Minibinder variants against an ester cyclase from Halobacteria

The target is an ester cyclase from Halobacteria.

Target sequence: MEDQEQTEAENKAVVRDFIDAVFVEKDVEVADDFLRADYHEYATGNGESFRSREEFKAGNADFFAAFPDLSVTENGCIAEGDIVVYQHTLIGTHHGELLDAEPTGNEITLENVGVFRIEGGKIAELYLYADTISLLRRLGIVPEDPVAE

Starting binder sequence: GSSELVSVTKVKEGKNVNIILRKKGTKRILVIPVPRSDISDENAEEIVEQFQDNPELVLKIIDLFAKKKDDDDN

This is the structural model for those sequences.
């Protein structure tokens, strides 16, 4: 006999605590407390490409250095079984180098969805649906679209 | 050199123009969806050309979002 509602509440708490500890506090080293050693993060639409736990830490260390004022707004969080869907908005100012782009001072507002799978009280997988084009434009890496006449 | 290490294409699908970055010879792909309201045909061509002219940057973008190690991933 299994208390699915309590397990789902605990799974949501794992994700929320992870976001707070890693993204709000900008501390990649505590990711080891939340991500399984065999963690895989997938950017949806890229086939079998993924980031390991260590690649997640390295990539987000670079991202946090580029956006030292980064903040996270939760827009929604639901769970069913071992899956948690976390809808959120990232807001920050481009103050550090990223992808060879010098700081622009531009503000980012990125609306994302993460689909997490929880296993043994830790995050085993993340499928991330991220607003990549807005990021690349605000970094100055790709051109904005001029107004068409 | 690295100039033939990537493929950059665009595909119109429904309400989006998808800009597709591929590392040639692998299954590594990053799809960048852009709503049609946010991108003209000219802007899409300019983005594709800039990526095609800078394959090392494309590899860095793929690695940032979708790097896969060659070793065991289990």
């Amino acid at each position: 006999m299994e208390d699915q509602e309590q397990t789902e509440a605990e799974n949501k708490a794992v994700v929320r605590d992870f976001i707070d500890a890693v993204f709000v506090e900008k501390d990649v080293e505590v990711a080891d407390d939340f991500l399984r050693a065999d963690y895989h993060e997938y950017a949806t639409g890229n086939g079998e490409s993924f980031r390991s736990r260590e690649e997640f830490k390295a990539g987000n260390a670079d991202f946090f250095a580029a956006f030292p004022d980064l903040s996270v707004t939760e827009n929604g969080c639901i769970a069913e079984g071992d899956i948690v869907v976390y809808q959120h908005t990232l807001i920050g100012t481009h103050h550090g180098e990223l992808l060879d782009a010098e700081p622009t001072g531009n503000e980012i507002t990125l609306e994302n969805v993460g689909v997490f799978r929880i296993e043994g009280g830790k995050i085993a997988e993340l499928y991330l649906y991220a607003d990549t084009i807005s990021l690349l434009r605000r970094l100055g890496i790709v051109p904005e679209d001029p107004v068409a006449e | 050199g690295s100039s033939e290490l990537v493929s950059v294409t665009k595909v119109k699908e429904g309400k989006n123009v998808n800009i597709i970055l591929r590392k040639k010879g692998t299954k590594r792909i990053l799809v960048i969806p852009v709503p049609r309201s946010d991108i003209s045909d000219e802007n899409a061509e300019e983005i594709v050309e800039q990526f095609q002219d800078n394959p090392e940057l494309v590899l860095k973008i793929i690695d940032l979002f979708a790097k896969k190690k060659d070793d065991d991933d289990n």

All structures here are computer models, and every effect on binding is predicted from them rather than measured.

The first design makes the substitution L57F in the binder's second helix, where leucine rests against target residues L99 and I141. The substitution is predicted to reduce affinity sharply. The variant cannot be placed on the target with confidence, so its contacts are unknown, but the rigid aromatic ring may be too bulky for this spot.

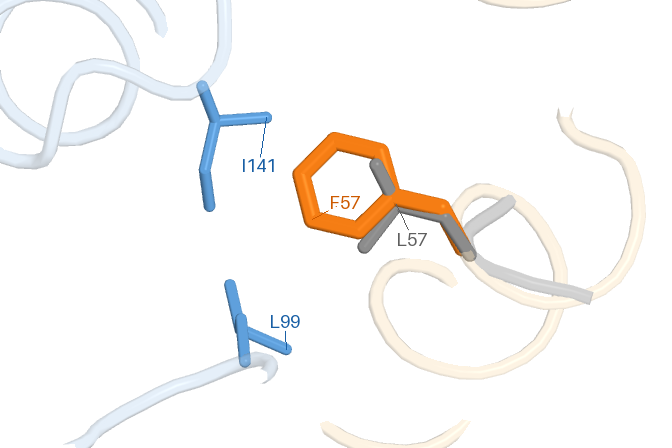
L57F overlaid on the earlier pose near target L99 and I141, with the old side chain in gray, the new one in orange and target residues in blue. Only one of the repeated predictions is pictured each time, with dashes for its possible hydrogen bonds; the discussion ignores those that don't recur across predictions.

N43D changes a residue in the binder's first helix that hydrogen-bonds to target R137 and to the backbone of P143 and E144, while lying against D145. The prediction reads as a probable large loss in affinity. No reliable bound arrangement emerges. Aspartate has nearly the shape of asparagine, but its side chain cannot donate a hydrogen bond, and its charge may be unwelcome beside the acidic E144 and D145.

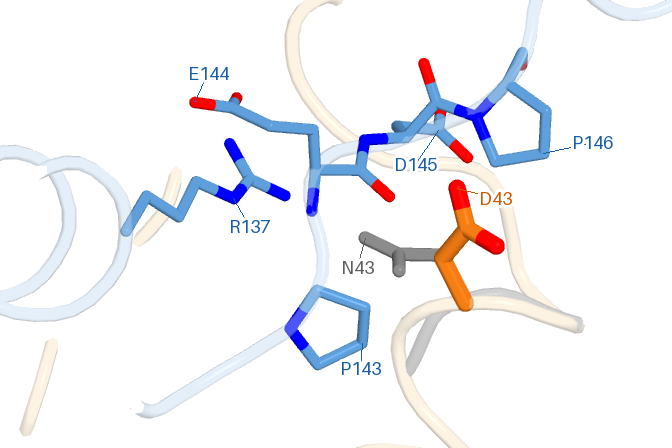
N43D overlaid on the earlier pose, with target R137 and P143 to P146.

N43E puts glutamate in place of the same asparagine, the partner of target R137 and the P143 to D145 loop. Computed binding places it far below the starting design. Its position on the target is also uncertain. Extra reach apparently does not make up for trading the amide for an acid.

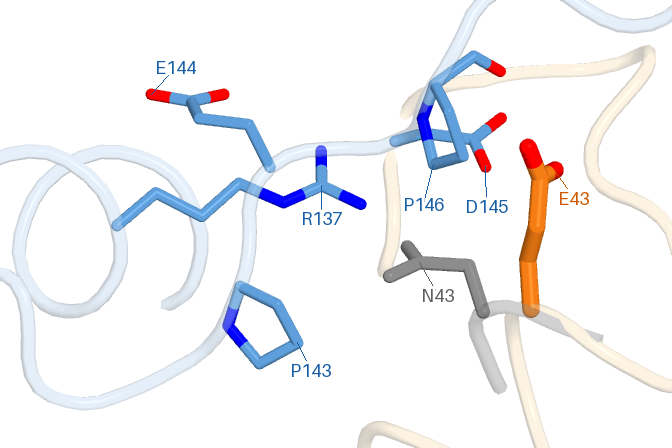
N43E overlaid on the earlier pose, with target R137 and P143 to P146.

V31S lies in the binder's third strand, where valine touches target G45. Its predicted effect on binding is neutral, and valine stays. Serine touches G45 as well, which suggests that this contact does not need a hydrophobic side chain.

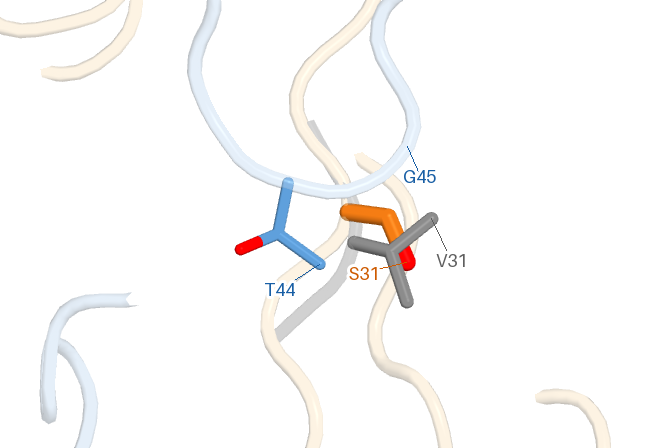
V31S beside target T44 and G45.

I32W alters the next binder residue, which sits against T132 and I133 in a target helix. Built into the starting design, it is expected to loosen binding greatly. The model gives no trustworthy placement for the variant. A plausible explanation is that tryptophan is too large to fit between strand and helix.

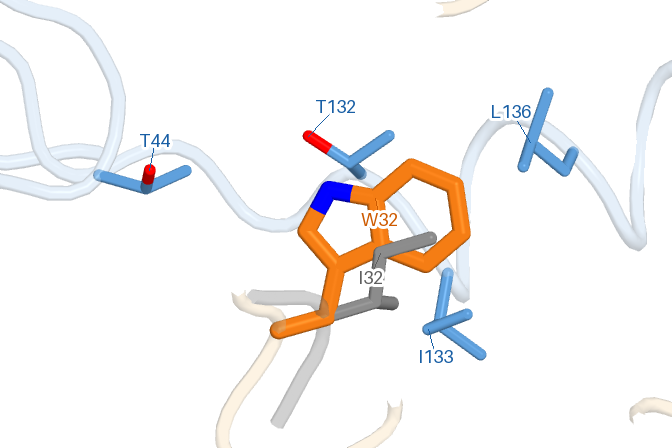
I32W with target T44, T132, I133 and L136.

I32F puts a smaller aromatic ring at that contact with target T132 and I133. The substitution reduces predicted affinity, again without a dependable bound structure. The loss is milder than with tryptophan, as would be expected if the penalty grows with bulk.

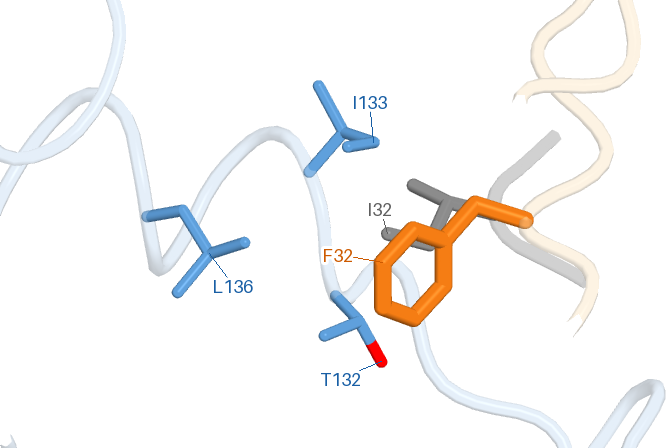
I32F with target T132, I133 and L136.

Q50R is in the binder's first helix, where glutamine only grazes target I141, V142 and P143. Going by the model, it probably makes no real difference. Arginine hydrogen-bonds to the backbone of I141 and leans on P143, but the cost of ordering a long, flexible side chain may cancel the benefit. Glutamine is retained.

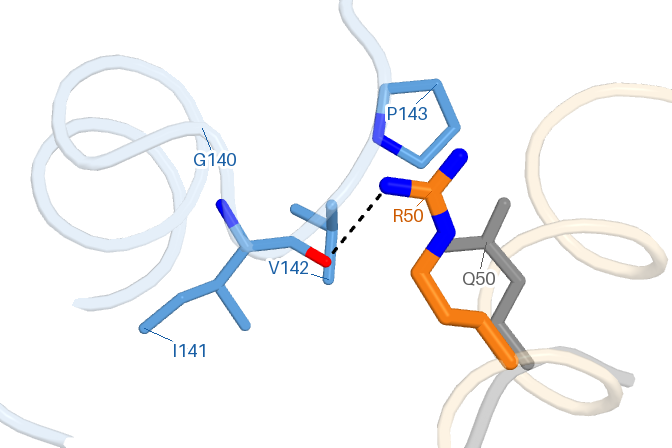
Q50R alongside target G140 to P143.

K67G removes a side chain that lies against target E55, in the loop after the binder's second helix. The prediction places it far above the starting design, and it becomes the best design so far. Glycine itself hardly meets target F50, R51 and E55, but the backbone of binder K68 now hydrogen-bonds to E55, and that of binder I29 to target N46. Glycine can adopt backbone angles that other residues find costly, which may let the neighboring chain settle onto the target.

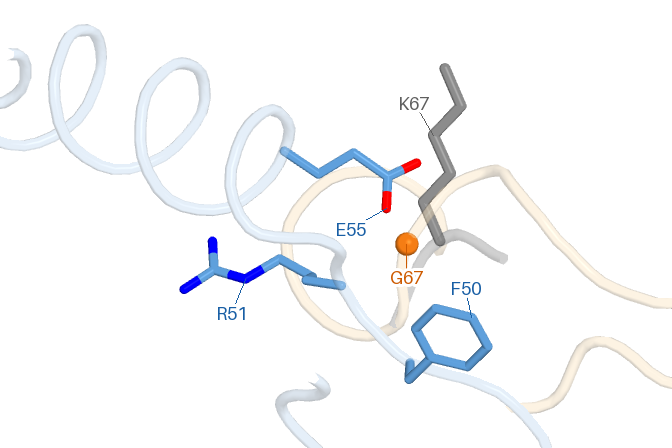
K67G near target F50, R51 and E55.

G67W replaces that glycine, with its faint contact to target F50, R51 and E55, by tryptophan. The modelled effect on binding is strongly detrimental. Despite its size, the ring only skims these residues and S49. Binder K68 loses its hydrogen bond to target E55 and bonds instead to the backbone of F50, suggesting that the loop shifts into a less favorable arrangement.

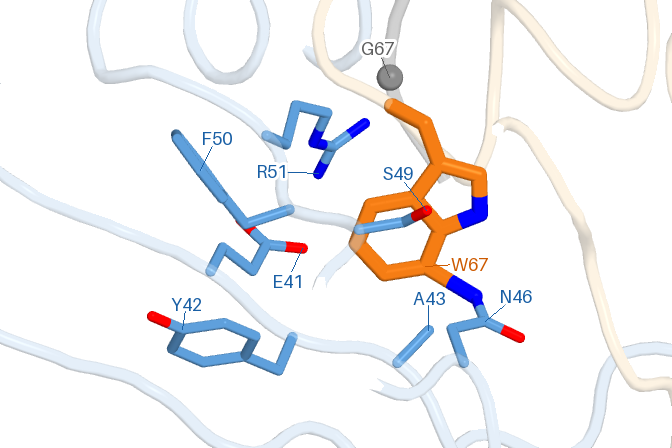
G67W with nearby target residues, including N46, S49, F50 and R51.

I29K is in the binder's third strand, where isoleucine contacts target N46 and hydrogen-bonds to it through its own backbone. Added to the best design so far, it is predicted to tighten binding, and it is carried forward with K67G. Lysine still lies against N46, though the hydrogen bond is gone, so the contacts do not explain the gain. A charged side chain may simply suit the surroundings of this polar loop better.

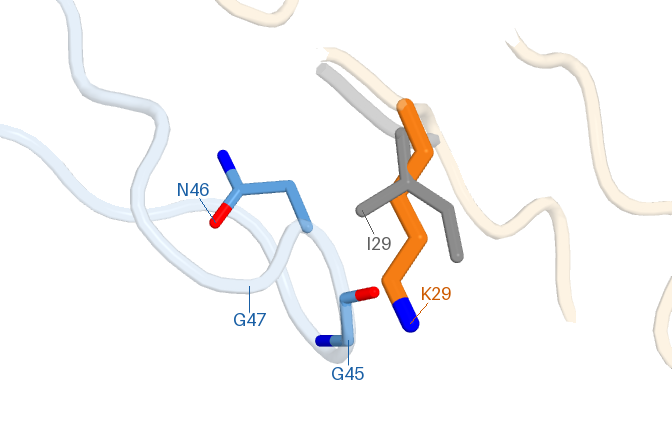
I29K beside target G45, N46 and G47.

L57I changes the branching of a binder leucine that now rests on target L99. The substitution is neutral with respect to predicted affinity and is not kept. Isoleucine holds the L99 contact, and binder I61 gains one with target L136. A side chain of the same size seems easy to accommodate.

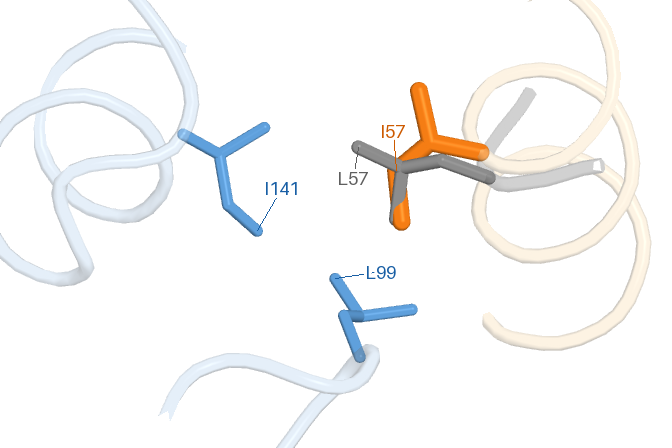
L57I near target L99 and I141.

L57D puts an acid in place of the same leucine next to target L99. The computed result suggests no real difference, and leucine stays. Aspartate makes no consistent contact with the target. Binder Q50 trades its contact with target P143 for a hydrogen bond to the I141 backbone, and binder I61 reaches target L136. Position 57 thus appears to contribute little in this design, and the earlier loss with phenylalanine more likely reflects crowding than a need for leucine.

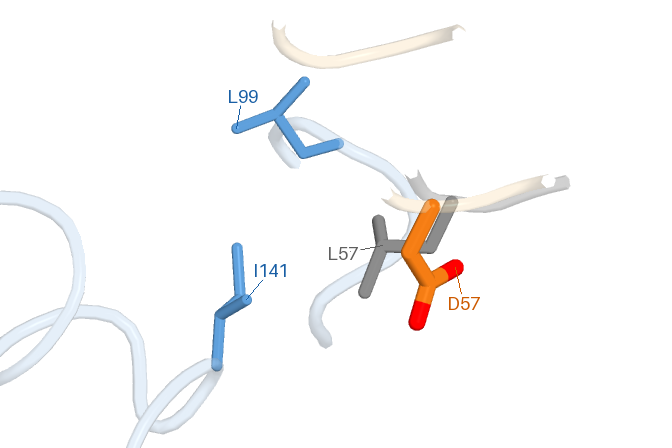
L57D near target L99 and I141.

L64M is in the binder's second helix, where leucine sits against target G59 and L99 and its backbone hydrogen-bonds to R51. Modelling places it level with the best design so far, and it is not adopted. Methionine keeps the R51 bond and the L99 contact, and touches F63 and L98 instead of G59. This looks like an even exchange of nonpolar contacts, although binder K69 also loses touch with target F50.

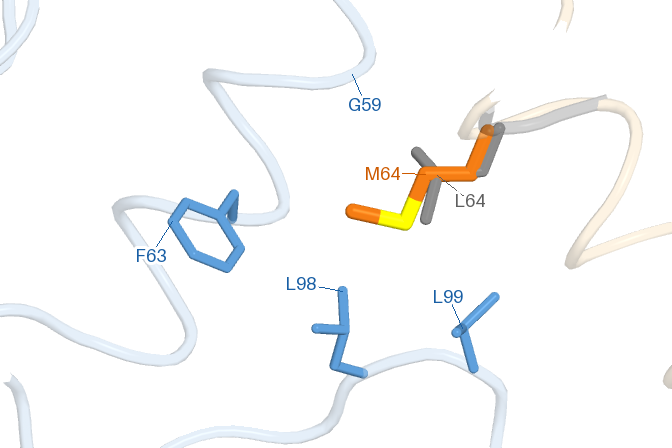
L64M among target G59, F63, L98 and L99.

G67L puts leucine at the binder's loop glycine, which brushes target F50, R51 and E55. Its predicted effect on binding is highly unfavorable. Leucine makes only glancing contact with those residues and S49, so the contacts offer no clear cause. Since lysine, tryptophan and leucine all fare much worse than glycine, backbone freedom or lack of room is the likely issue.

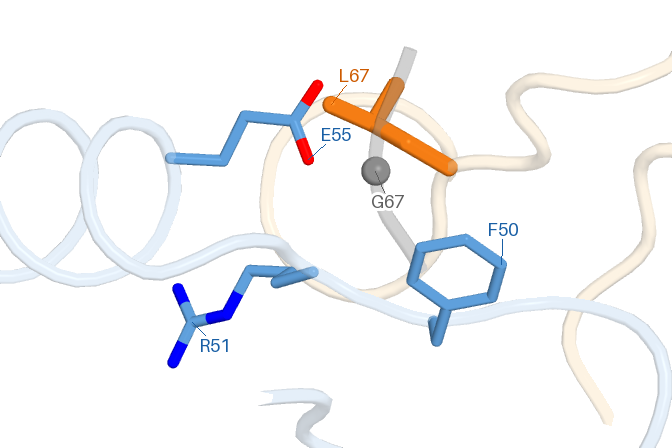
G67L near target F50, R51 and E55.

D38Q lies in the loop before the binder's first helix, where the aspartate's backbone hydrogen-bonds to target R137. Introduced into the best design so far, it is expected to preserve binding. Glutamine makes the same bond, consistent with a contact that depends little on the side chain. Aspartate remains.

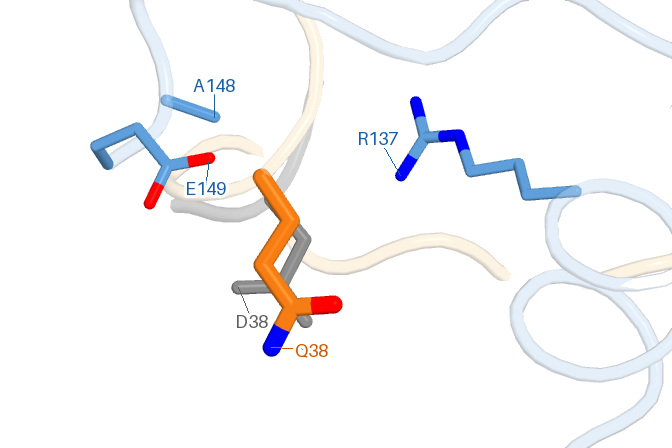
D38Q with target R137, A148 and E149.

N43K brings a positive charge to the binder position that hydrogen-bonds to target R137 and the backbone of P143 and E144. The substitution lowers modelled affinity. Lysine merely rests on P143, with none of those bonds. Binder S40 also loses a hydrogen bond to target D145, and binder E46 and Q50 come away from P143. With both charges disfavored, the likely requirement is asparagine's compact amide, which can donate and accept hydrogen bonds at once.

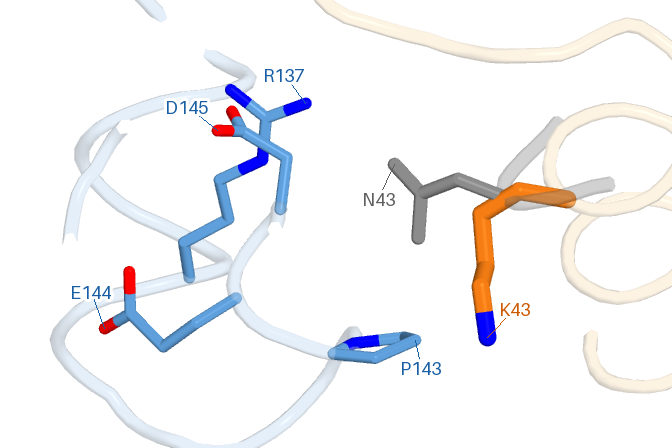
N43K with target R137, P143, E144 and D145.

L64Y puts tyrosine in place of the binder leucine that touches target G59 and L99 and bonds through its backbone to R51. The prediction points to a probable gain in affinity, and the substitution joins K67G and I29K. Tyrosine keeps those contacts, adds L98 and hydrogen-bonds to the backbone of G59. Elsewhere, the backbone of binder V31 gains a hydrogen bond to target N46. Methionine also reaches L98 without benefit, so the advantage may come from pairing a broad ring with a hydroxyl that anchors it.

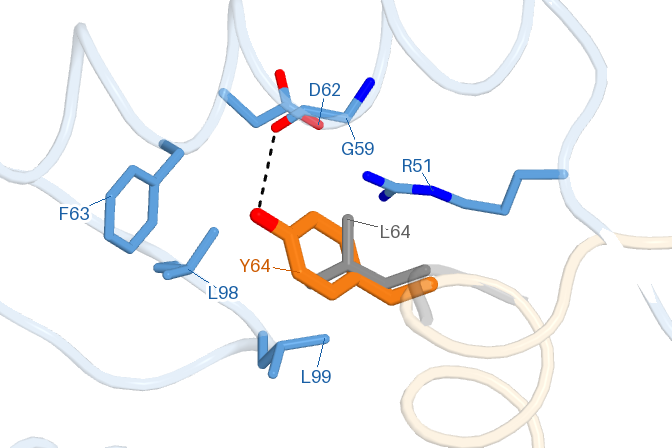
L64Y among target R51, G59, D62, F63, L98 and L99.

A66V sits at the end of the binder's second helix, where alanine and target F50 share a hydrogen bond between their backbones. Computed binding is level with that of the best design so far, so alanine stays. Valine keeps the bond and adds contact with target S49, while binder F65 loses contact with target L99. The two changes may offset each other.

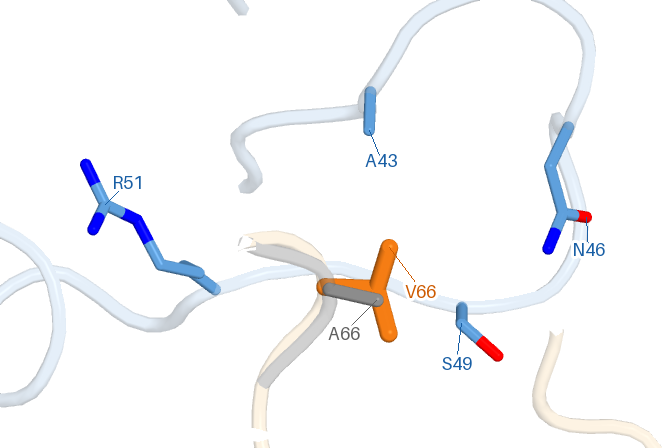
A66V with target A43, N46, S49 and R51.

I61L alters a residue of the binder's second helix that lies against target L99. Made in the best design so far, it is predicted to leave binding about the same, and it is not kept. Leucine maintains the contact, while binder K60 gains contact with L99 and binder L57 loses it. The helix seems to redistribute its packing without improving it.

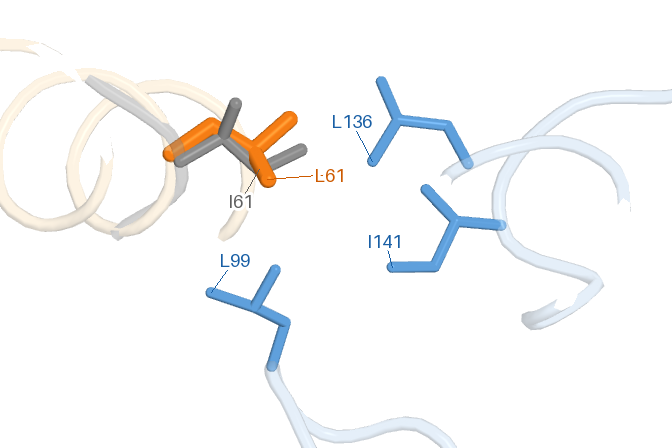
I61L near target L99, L136 and I141.

The best design overall carries I29K, L64Y and K67G. It is predicted to bind far better than the starting design, and its interface is modelled with confidence.

Final binder sequence: GSSELVSVTKVKEGKNVNIILRKKGTKRKLVIPVPRSDISDENAEEIVEQFQDNPELVLKIIDYFAGKKDDDDN

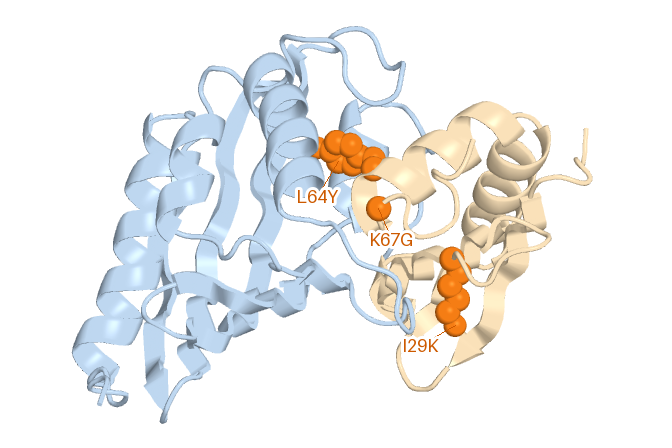
The final complex, with the target in pale blue, the binder in pale orange and the side chains changed by I29K, L64Y and K67G as orange spheres.

The predictions favor a binder that combines well-fitted nonpolar contacts with hydrogen bonds to the target's backbone. They favor asparagine at binder position 43, facing target R137, P143 and E144, and isoleucine at 32, against target T132 and I133. At 64 they prefer tyrosine, which covers target L98 and L99 and bonds to G59. Glycine is strongly preferred at 67, apparently for what it allows its neighbors to do, and lysine does better than isoleucine at 29, beside target N46. The modelled interface also includes binder V34 on target I133, I47 and F51 on target V142, F65 on target L99, T132 and L135, and a salt bridge from binder K60 to target D100, although no substitution tests their importance.

The changes to avoid, according to the predictions, are aromatic rings at binder positions 32 and 57, a charge of either sign at 43, and large side chains at 67. The substitutions tried at 31, 38, 50, 61 and 66, and the nonaromatic ones at 57, leave predicted binding about the same, even where they add a contact.